Modelled substitutions in a nanobody against a bacterial UPF0033 domain-containing protein

The target is a UPF0033 domain-containing protein from bacteria.

Target sequence: MKVDRELDLRGEVCPFTFVKSKLIIEQMNIGEVLKVILDYYPSVENVPKSMKEEYQEVLAVKQIGENLWEVYIRKAR

Parent sequence, a nanobody, with both chains numbered sequentially: QVQLQESGGGLVQAGGSLRLSCAASGRTSGIALMGWFRQAPGKEREFVAAIFFISGSTKYVDSVKGRFTISRDNSKNTVYLEMNSLKPEDTAVYYCGAFALRRRPSGTDGIEEYWGQGTQVTVSS

Predicted complex (target, then binder):
């Protein structure tokens, strides 16, 4: 999957994981993909949900290790 | 390099109103978001409200929706939190936060966080 921006949020918790993800998304061009790296499970639920409420496209939520996830978000709007 | 100064806290009766202010000074270019966070004794700091500078969008925690309003002044260096219909559970130290996007030497994005010292809001029944 093509990734245009990467944001490492390991060590971050809600609500900072969403707030920082949205801050980066707002800097991106429509069609670009952001990869967000998370190690806090409530953010794995919150970040995709909140991005969908912002009308962005959540392409994937992948667990890549113990307490380690990648969330892929395409800027749609 | 950013300093945040909160004001407007105090003691108020339940059902009352307060207006918090946060003035940013220093190297304020690059600030893309300012917001309010609160911490009650023995609890973790909780998100309250934010205003995103590029889109102008606002976000609120569910417990304050319809009661609190975040706004930004014309100078764009000051944000306000208008708090109405206050409840005892709103009692906390309210912190202003500012988030700036900075490019790192590697070319990756960095987010710098700046925090005020906090202002106490106490809501009595």

Every structure described here is modelled, and every statement about binding is a prediction read from a modelled interface, not a measurement.

The first candidate carries p.Gly107Ser, in CDR3, and is predicted to bind far more tightly than the parent sequence. Neither the glycine nor the serine makes a steady contact with the target. The differences lie elsewhere: the binder's Phe47 gains contact with the target's Phe16 and Val19, and its Phe52 also reaches Val19, while Lys59 loses a salt bridge with the target's Glu54. The contacts do not show how residue 107 brings this about. The substitution is carried forward.

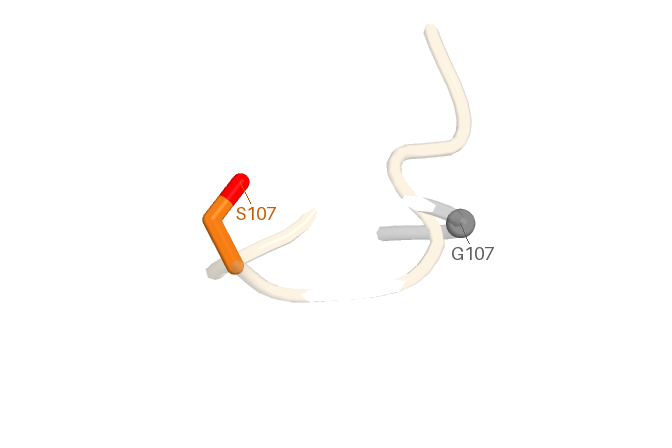
Close-up of p.Gly107Ser, with the old binder laid onto the new pose, the old side chain in gray and the new one in orange; no target residue is close enough to be drawn. Each close-up shows one of several predicted models, with close polar atoms joined by dashes; the discussion ignores those that don't recur across predictions.

The second candidate adds p.Asp109Val, also in CDR3, and predicted binding is improved. Asp109 forms a salt bridge with the target's Arg5, and its backbone hydrogen-bonds to the backbone of the target's Glu6. Valine gives up the salt bridge but keeps the backbone bond, and its side chain now rests against the target's Arg5, Leu7 and Ile24. A likely reason is that an apolar side chain suits Leu7 and Ile24 better than a charged one. Valine joins the parent sequence.

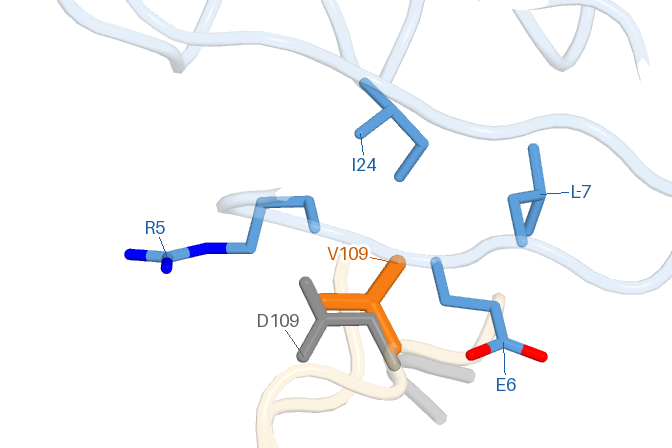
Close-up of p.Asp109Val, with the target's Arg5, Glu6, Leu7 and Ile24.

Next comes p.Thr108Lys, one position earlier in CDR3, and predicted affinity is essentially unchanged. The threonine only grazes the target's Glu6, whereas the lysine makes fuller contact with it. Opposite charges might be expected to help here, but no salt bridge appears in the model, which may be why the extra contact brings no predicted gain. The parent sequence stays as it was.

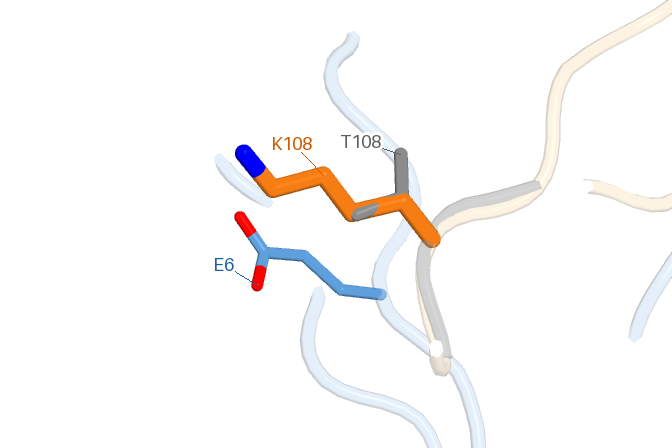
Close-up of p.Thr108Lys, with the target's Glu6.

A candidate combining p.Leu33Asp in CDR1 with p.Val109Ile in CDR3 ranks far worse than the parent sequence. Leu33 sits against the target's Val19; the aspartate that replaces it lies against Leu23 instead. Ile109 keeps the backbone bond to Glu6 and the contacts with Arg5 and Ile24, but loses Leu7. A charged side chain among apolar target residues is a plausible cause, although the pair is not separated, so neither substitution can be blamed alone. The parent sequence is retained.

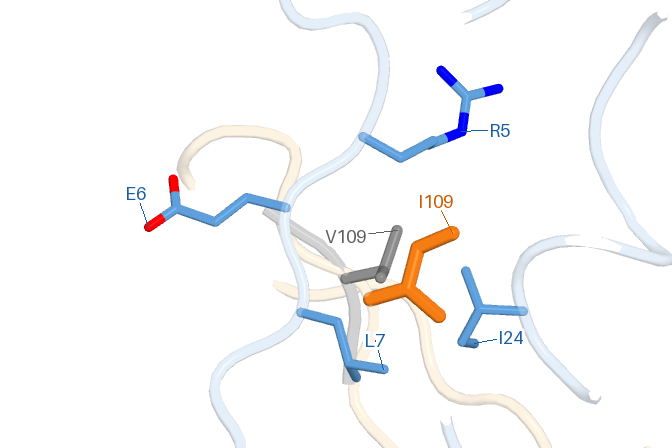
Close-up of p.Val109Ile, with the target's Arg5, Glu6, Leu7 and Ile24.

With p.Phe52Asp, in CDR2, predicted binding is greatly reduced. Phe52 touches the target's Val19, Lys22, Leu23 and Glu26. Aspartate forms a salt bridge with Lys22 but sits close to the like-charged Glu26 and loses both Val19 and Leu23. The modelled pose also shifts, and the hydrogen bond from the binder's Ser55 to Glu26 disappears. One salt bridge probably does not repay the lost apolar contact. The parent sequence does not change.

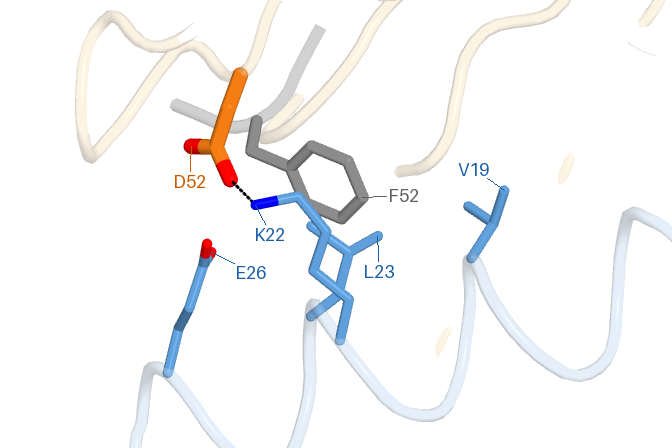
Close-up of p.Phe52Asp, with the target's Val19, Lys22, Leu23 and Glu26.

The pair p.Ser107Pro and p.Ile111Leu, both in CDR3, leaves predicted binding about the same. Pro107 keeps the backbone hydrogen bond to the target's Glu6 that Ser107 makes, and adds contact with Arg5. Leu111 holds on to Lys20 and Leu23 but gives up the contacts Ile111 has with Leu7 and Ile24. The kept backbone bond and the still apolar residue 111 fit a neutral result, though opposing effects could also cancel. Neither substitution is carried forward.

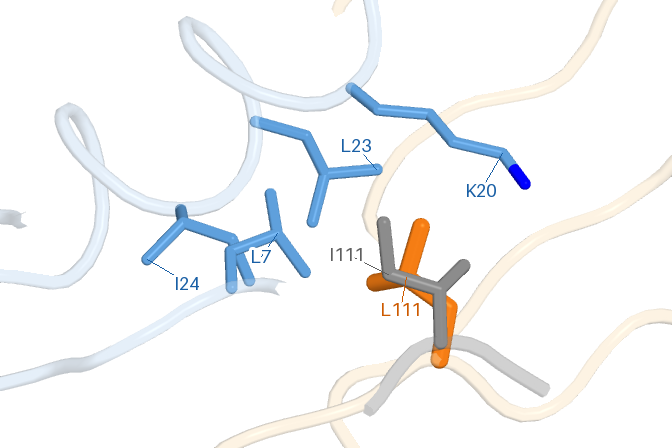
Close-up of p.Ile111Leu, with the target's Leu7, Lys20, Leu23 and Ile24.

The candidate with p.Ser55Met, in CDR2, is predicted to bind far more weakly. Ser55 hydrogen-bonds to the target's Glu26; methionine touches the same residue but cannot replace that bond with its apolar side chain. Several neighbors change too: the binder's Leu33 and Lys59 lose Val19, and Val109 loses Leu7. Losing a polar partner for an acidic residue is the simplest explanation. Serine remains in the parent sequence.

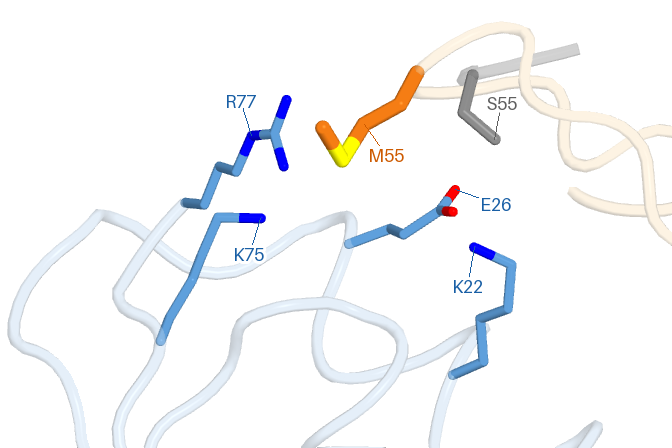
Close-up of p.Ser55Met, with the target's Lys22, Glu26, Lys75 and Arg77.

Here p.Ala32Thr in CDR1 is combined with p.Phe52Gln in CDR2, and the candidate ranks far worse. In the parent sequence Ala32 makes only marginal contact with the target's Leu23 and Gln27, while Phe52 covers Val19, Lys22, Leu23 and Glu26. The model does not place the new side chains reliably, so their contacts cannot be read. Swapping an aromatic residue for a polar one may well contribute, but the two substitutions are not separated. The parent sequence stands.

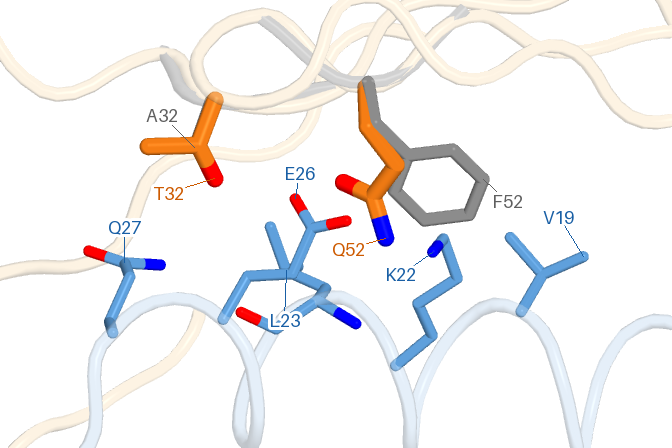
Close-up of p.Phe52Gln and p.Ala32Thr, with the variant laid onto the earlier design's pose and the target's Val19, Lys22, Leu23, Glu26 and Gln27.

For p.Phe99Leu together with p.Thr108Ser, both in CDR3, predicted affinity is far lower. Phe99 lies against the target's Phe16, a contact between two aromatic rings. Leu99 turns up against Lys20 and Leu23 instead, and the binder's Phe47 loses Val19. Ser108 drops the slight contact that Thr108 has with Glu6. Loss of the aromatic side chain is the likelier cause, but this pair alone does not prove it. The parent sequence is kept.

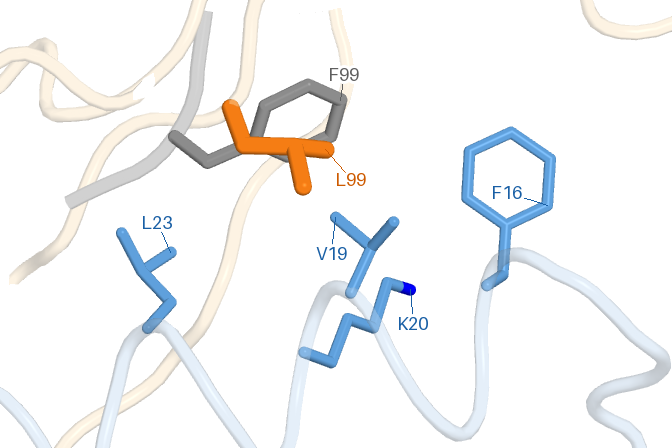
Close-up of p.Phe99Leu, with the target's Phe16, Val19, Lys20 and Leu23.

Another pair, p.Phe52Leu in CDR2 and p.Thr108Lys in CDR3, is predicted to impair binding severely. Of the four target residues that Phe52 touches, Leu52 keeps only Glu26, losing Val19, Lys22 and Leu23. Lys108 again makes contact with Glu6. Because p.Thr108Lys alone makes no real difference in this same parent sequence, the loss points to position 52, where leucine is apolar but smaller than phenylalanine and not aromatic. The parent sequence is unchanged.

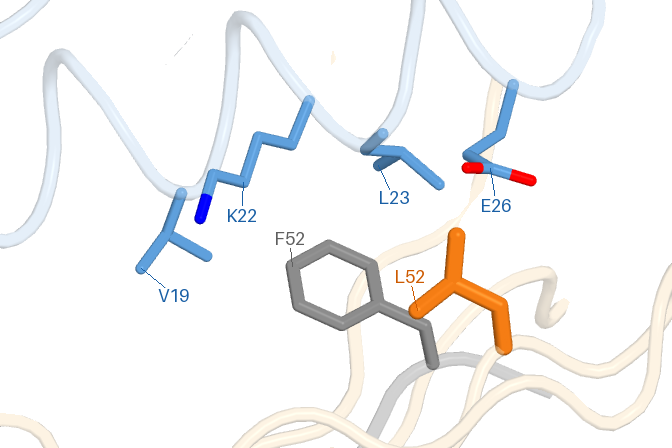
Close-up of p.Phe52Leu, with the target's Val19, Lys22, Leu23 and Glu26.

Position 99 returns with p.Phe99Arg as the only substitution, and the candidate is predicted to bind far more weakly. The contact between Phe99 and the target's Phe16 is replaced by an arginine that the model cannot place with any confidence. A charged, non-aromatic side chain is probably a poor substitute beside Phe16. This result also supports, without proving, the suspicion that the leucine at 99 was harmful. Phenylalanine stays in the parent sequence.

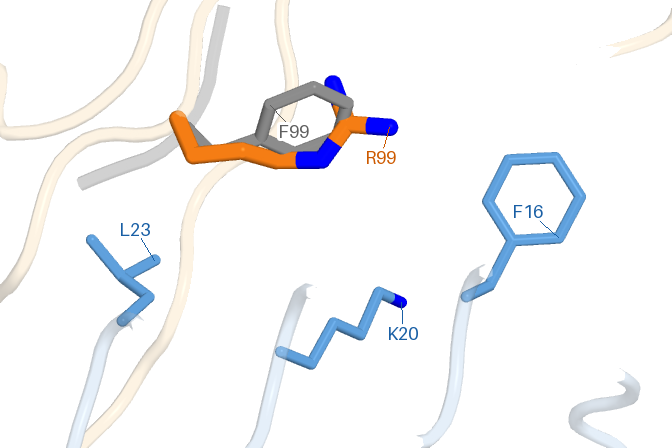
Close-up of p.Phe99Arg, with the target's Phe16, Lys20 and Leu23.

The candidate with p.Ile54Leu, in CDR2, ranks far worse than the parent sequence. Ile54 rests against the target's Glu26 and Gln27, and leucine only skims the same two residues. The binder's Val109 and Ile111 also lose Leu7. Isoleucine and leucine match in size and polarity, so the difference in shape is the remaining suspect, and the size of the predicted loss is not fully explained. Isoleucine is kept.

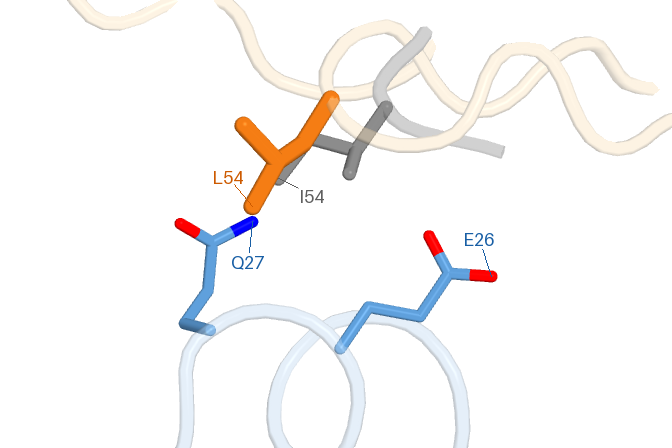
Close-up of p.Ile54Leu, with the target's Glu26 and Gln27.

In the next candidate p.Phe52Trp, in CDR2, is paired with p.Arg104Leu, in CDR3, and predicted binding is improved. Trp52 keeps the contacts with the target's Val19, Lys22 and Glu26, gives up Leu23, and adds a side-chain hydrogen bond to the backbone of Val19. Residue 104 has no steady target contact before or after. The larger aromatic side chain, with its added polar group, offers a plausible reason, but the contribution of Leu104 is not isolated. Both substitutions enter the parent sequence.

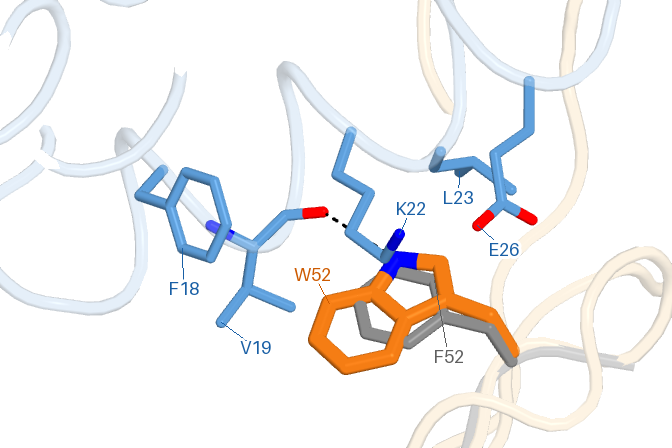
Close-up of p.Phe52Trp, with the target's Phe18, Val19, Lys22, Leu23 and Glu26.

With p.Ser107Thr and p.Thr108Val, neighbors in CDR3, predicted binding is about the same. Thr107 preserves the backbone hydrogen bond to the target's Glu6, adds another hydrogen bond to that residue and touches Asp4. Val108 also gains contact with Glu6. These additions bring no predicted benefit, and the contacts do not say why. The parent sequence stays in place.

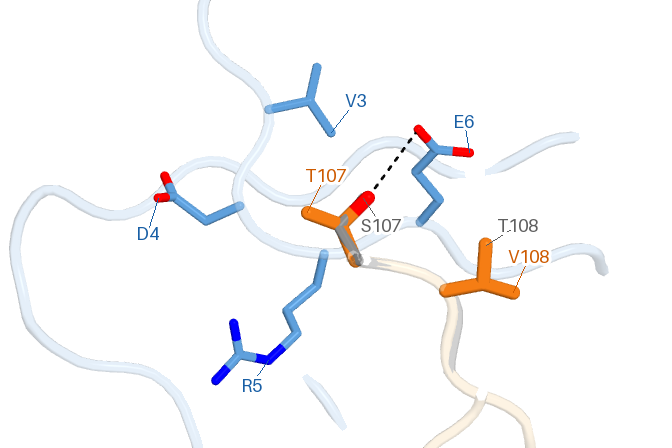
Close-up of p.Ser107Thr and p.Thr108Val, with the target's Val3, Asp4, Arg5 and Glu6.

The candidate with p.Ser57Tyr, in CDR2, is predicted to bind far more weakly. Ser57 makes only light contact with the target's Lys22 and Glu26, whereas tyrosine presses on Lys22 and Glu54. Meanwhile the binder's Leu33 loses Leu23 and its Leu101 loses Ile24. The much larger side chain may gain its own contacts at the expense of these apolar ones. Serine remains.

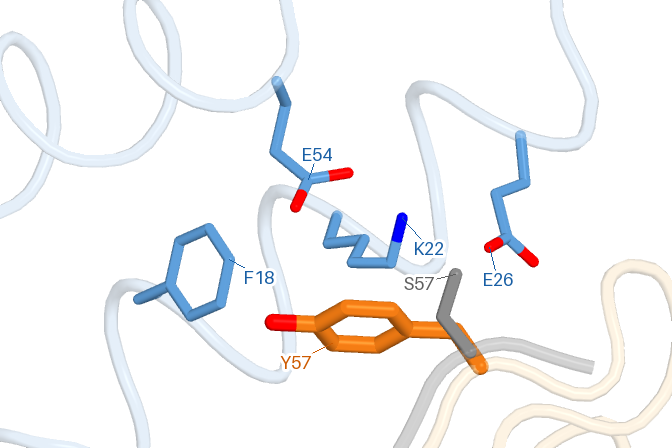
Close-up of p.Ser57Tyr, with the target's Phe18, Lys22, Glu26 and Glu54.

In CDR3, p.Leu101Phe ranks worse than the parent sequence. Leucine and phenylalanine both touch the target's Ile24 and Gln27, and the binder's Trp52 even gains contact with Leu23. The listed contacts therefore do not account for the loss; the greater bulk of phenylalanine is one possibility. Leucine is retained.

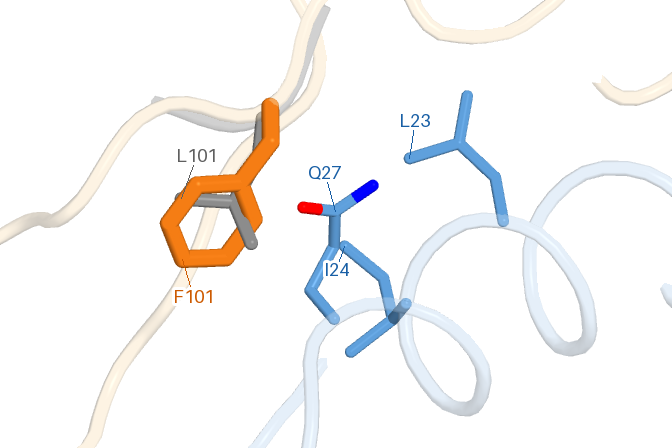
Close-up of p.Leu101Phe, with the target's Leu23, Ile24 and Gln27.

CDR2 position 54 is tested again with p.Ile54Tyr, and predicted affinity is lower. Tyrosine keeps the contact with the target's Glu26 but loses Gln27, and the binder's Ile111 no longer reaches Leu23. A larger, more polar side chain seems to fit less well here than isoleucine. The parent sequence is not altered.

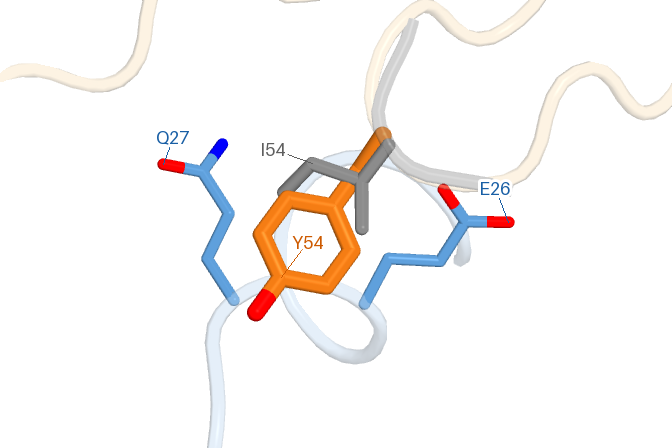
Close-up of p.Ile54Tyr, with the target's Glu26 and Gln27.

The last candidate joins p.Ser57Tyr in CDR2 to p.Ser107Trp in CDR3, and predicted binding is greatly reduced. Tyr57 touches the target's Phe18, Lys22 and Glu54. Trp107 keeps the backbone bond to Glu6 and adds contact with Asp4 and Glu6, but the binder's Trp52 loses its hydrogen bond to the backbone of Val19. Since p.Ser57Tyr alone already has a large predicted cost in this parent sequence, the effect of Trp107 remains unknown.

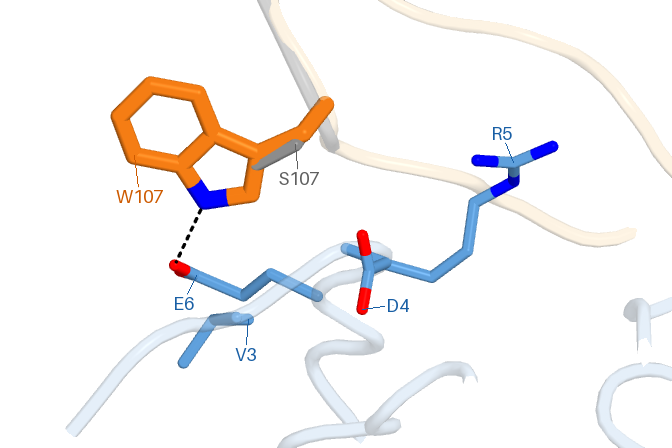
Close-up of p.Ser107Trp, with the target's Val3, Asp4, Arg5 and Glu6.

The best design overall therefore carries p.Phe52Trp, p.Arg104Leu, p.Gly107Ser and p.Asp109Val, and is predicted to bind far more tightly than the starting nanobody.

Final sequence: QVQLQESGGGLVQAGGSLRLSCAASGRTSGIALMGWFRQAPGKEREFVAAIWFISGSTKYVDSVKGRFTISRDNSKNTVYLEMNSLKPEDTAVYYCGAFALRRLPSSTVGIEEYWGQGTQVTVSS

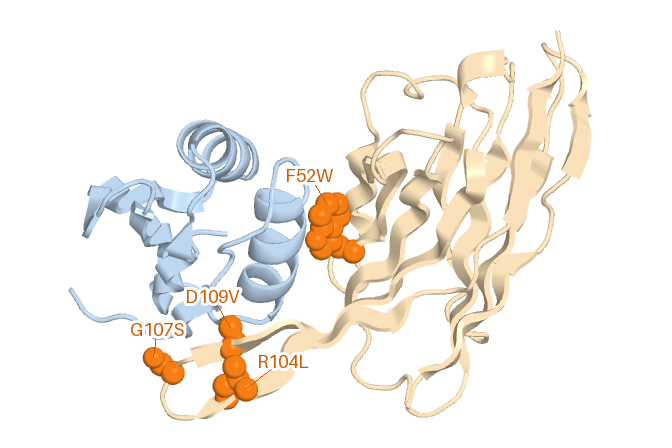
The whole final complex, with the target in pale blue, the binder in pale orange and the side chains that differ from the start as orange spheres.

Taken together, the predictions favor a binder that sets aromatic and apolar side chains against this target's helical residues, with a few well-placed polar contacts. Position 52 wants a large aromatic residue against Val19, Lys22 and Glu26: tryptophan is in the best design, though it arrived with Leu104, while aspartate, glutamine and leucine all accompany large predicted losses. Position 99 favors phenylalanine beside Phe16; arginine alone is predicted to be costly, and leucine fares badly in a pair. Position 109 favors valine near Leu7 and Ile24 over aspartate, with isoleucine unresolved.

Isoleucine at 54 is preferred to leucine or tyrosine, and leucine at 101 to phenylalanine. Position 55 calls for a small polar residue that can hydrogen-bond to Glu26, and position 57 for a small one, since tyrosine there is predicted to be harmful. At 107, serine is favored over glycine; proline and threonine appear tolerated in pairs. Position 108 accepts lysine without predicted gain, so more contact with Glu6 is not a goal in itself. The things to avoid are charge in place of the aromatic residues at 52 and 99, added bulk at 57 and, more tentatively, an acidic residue at 33.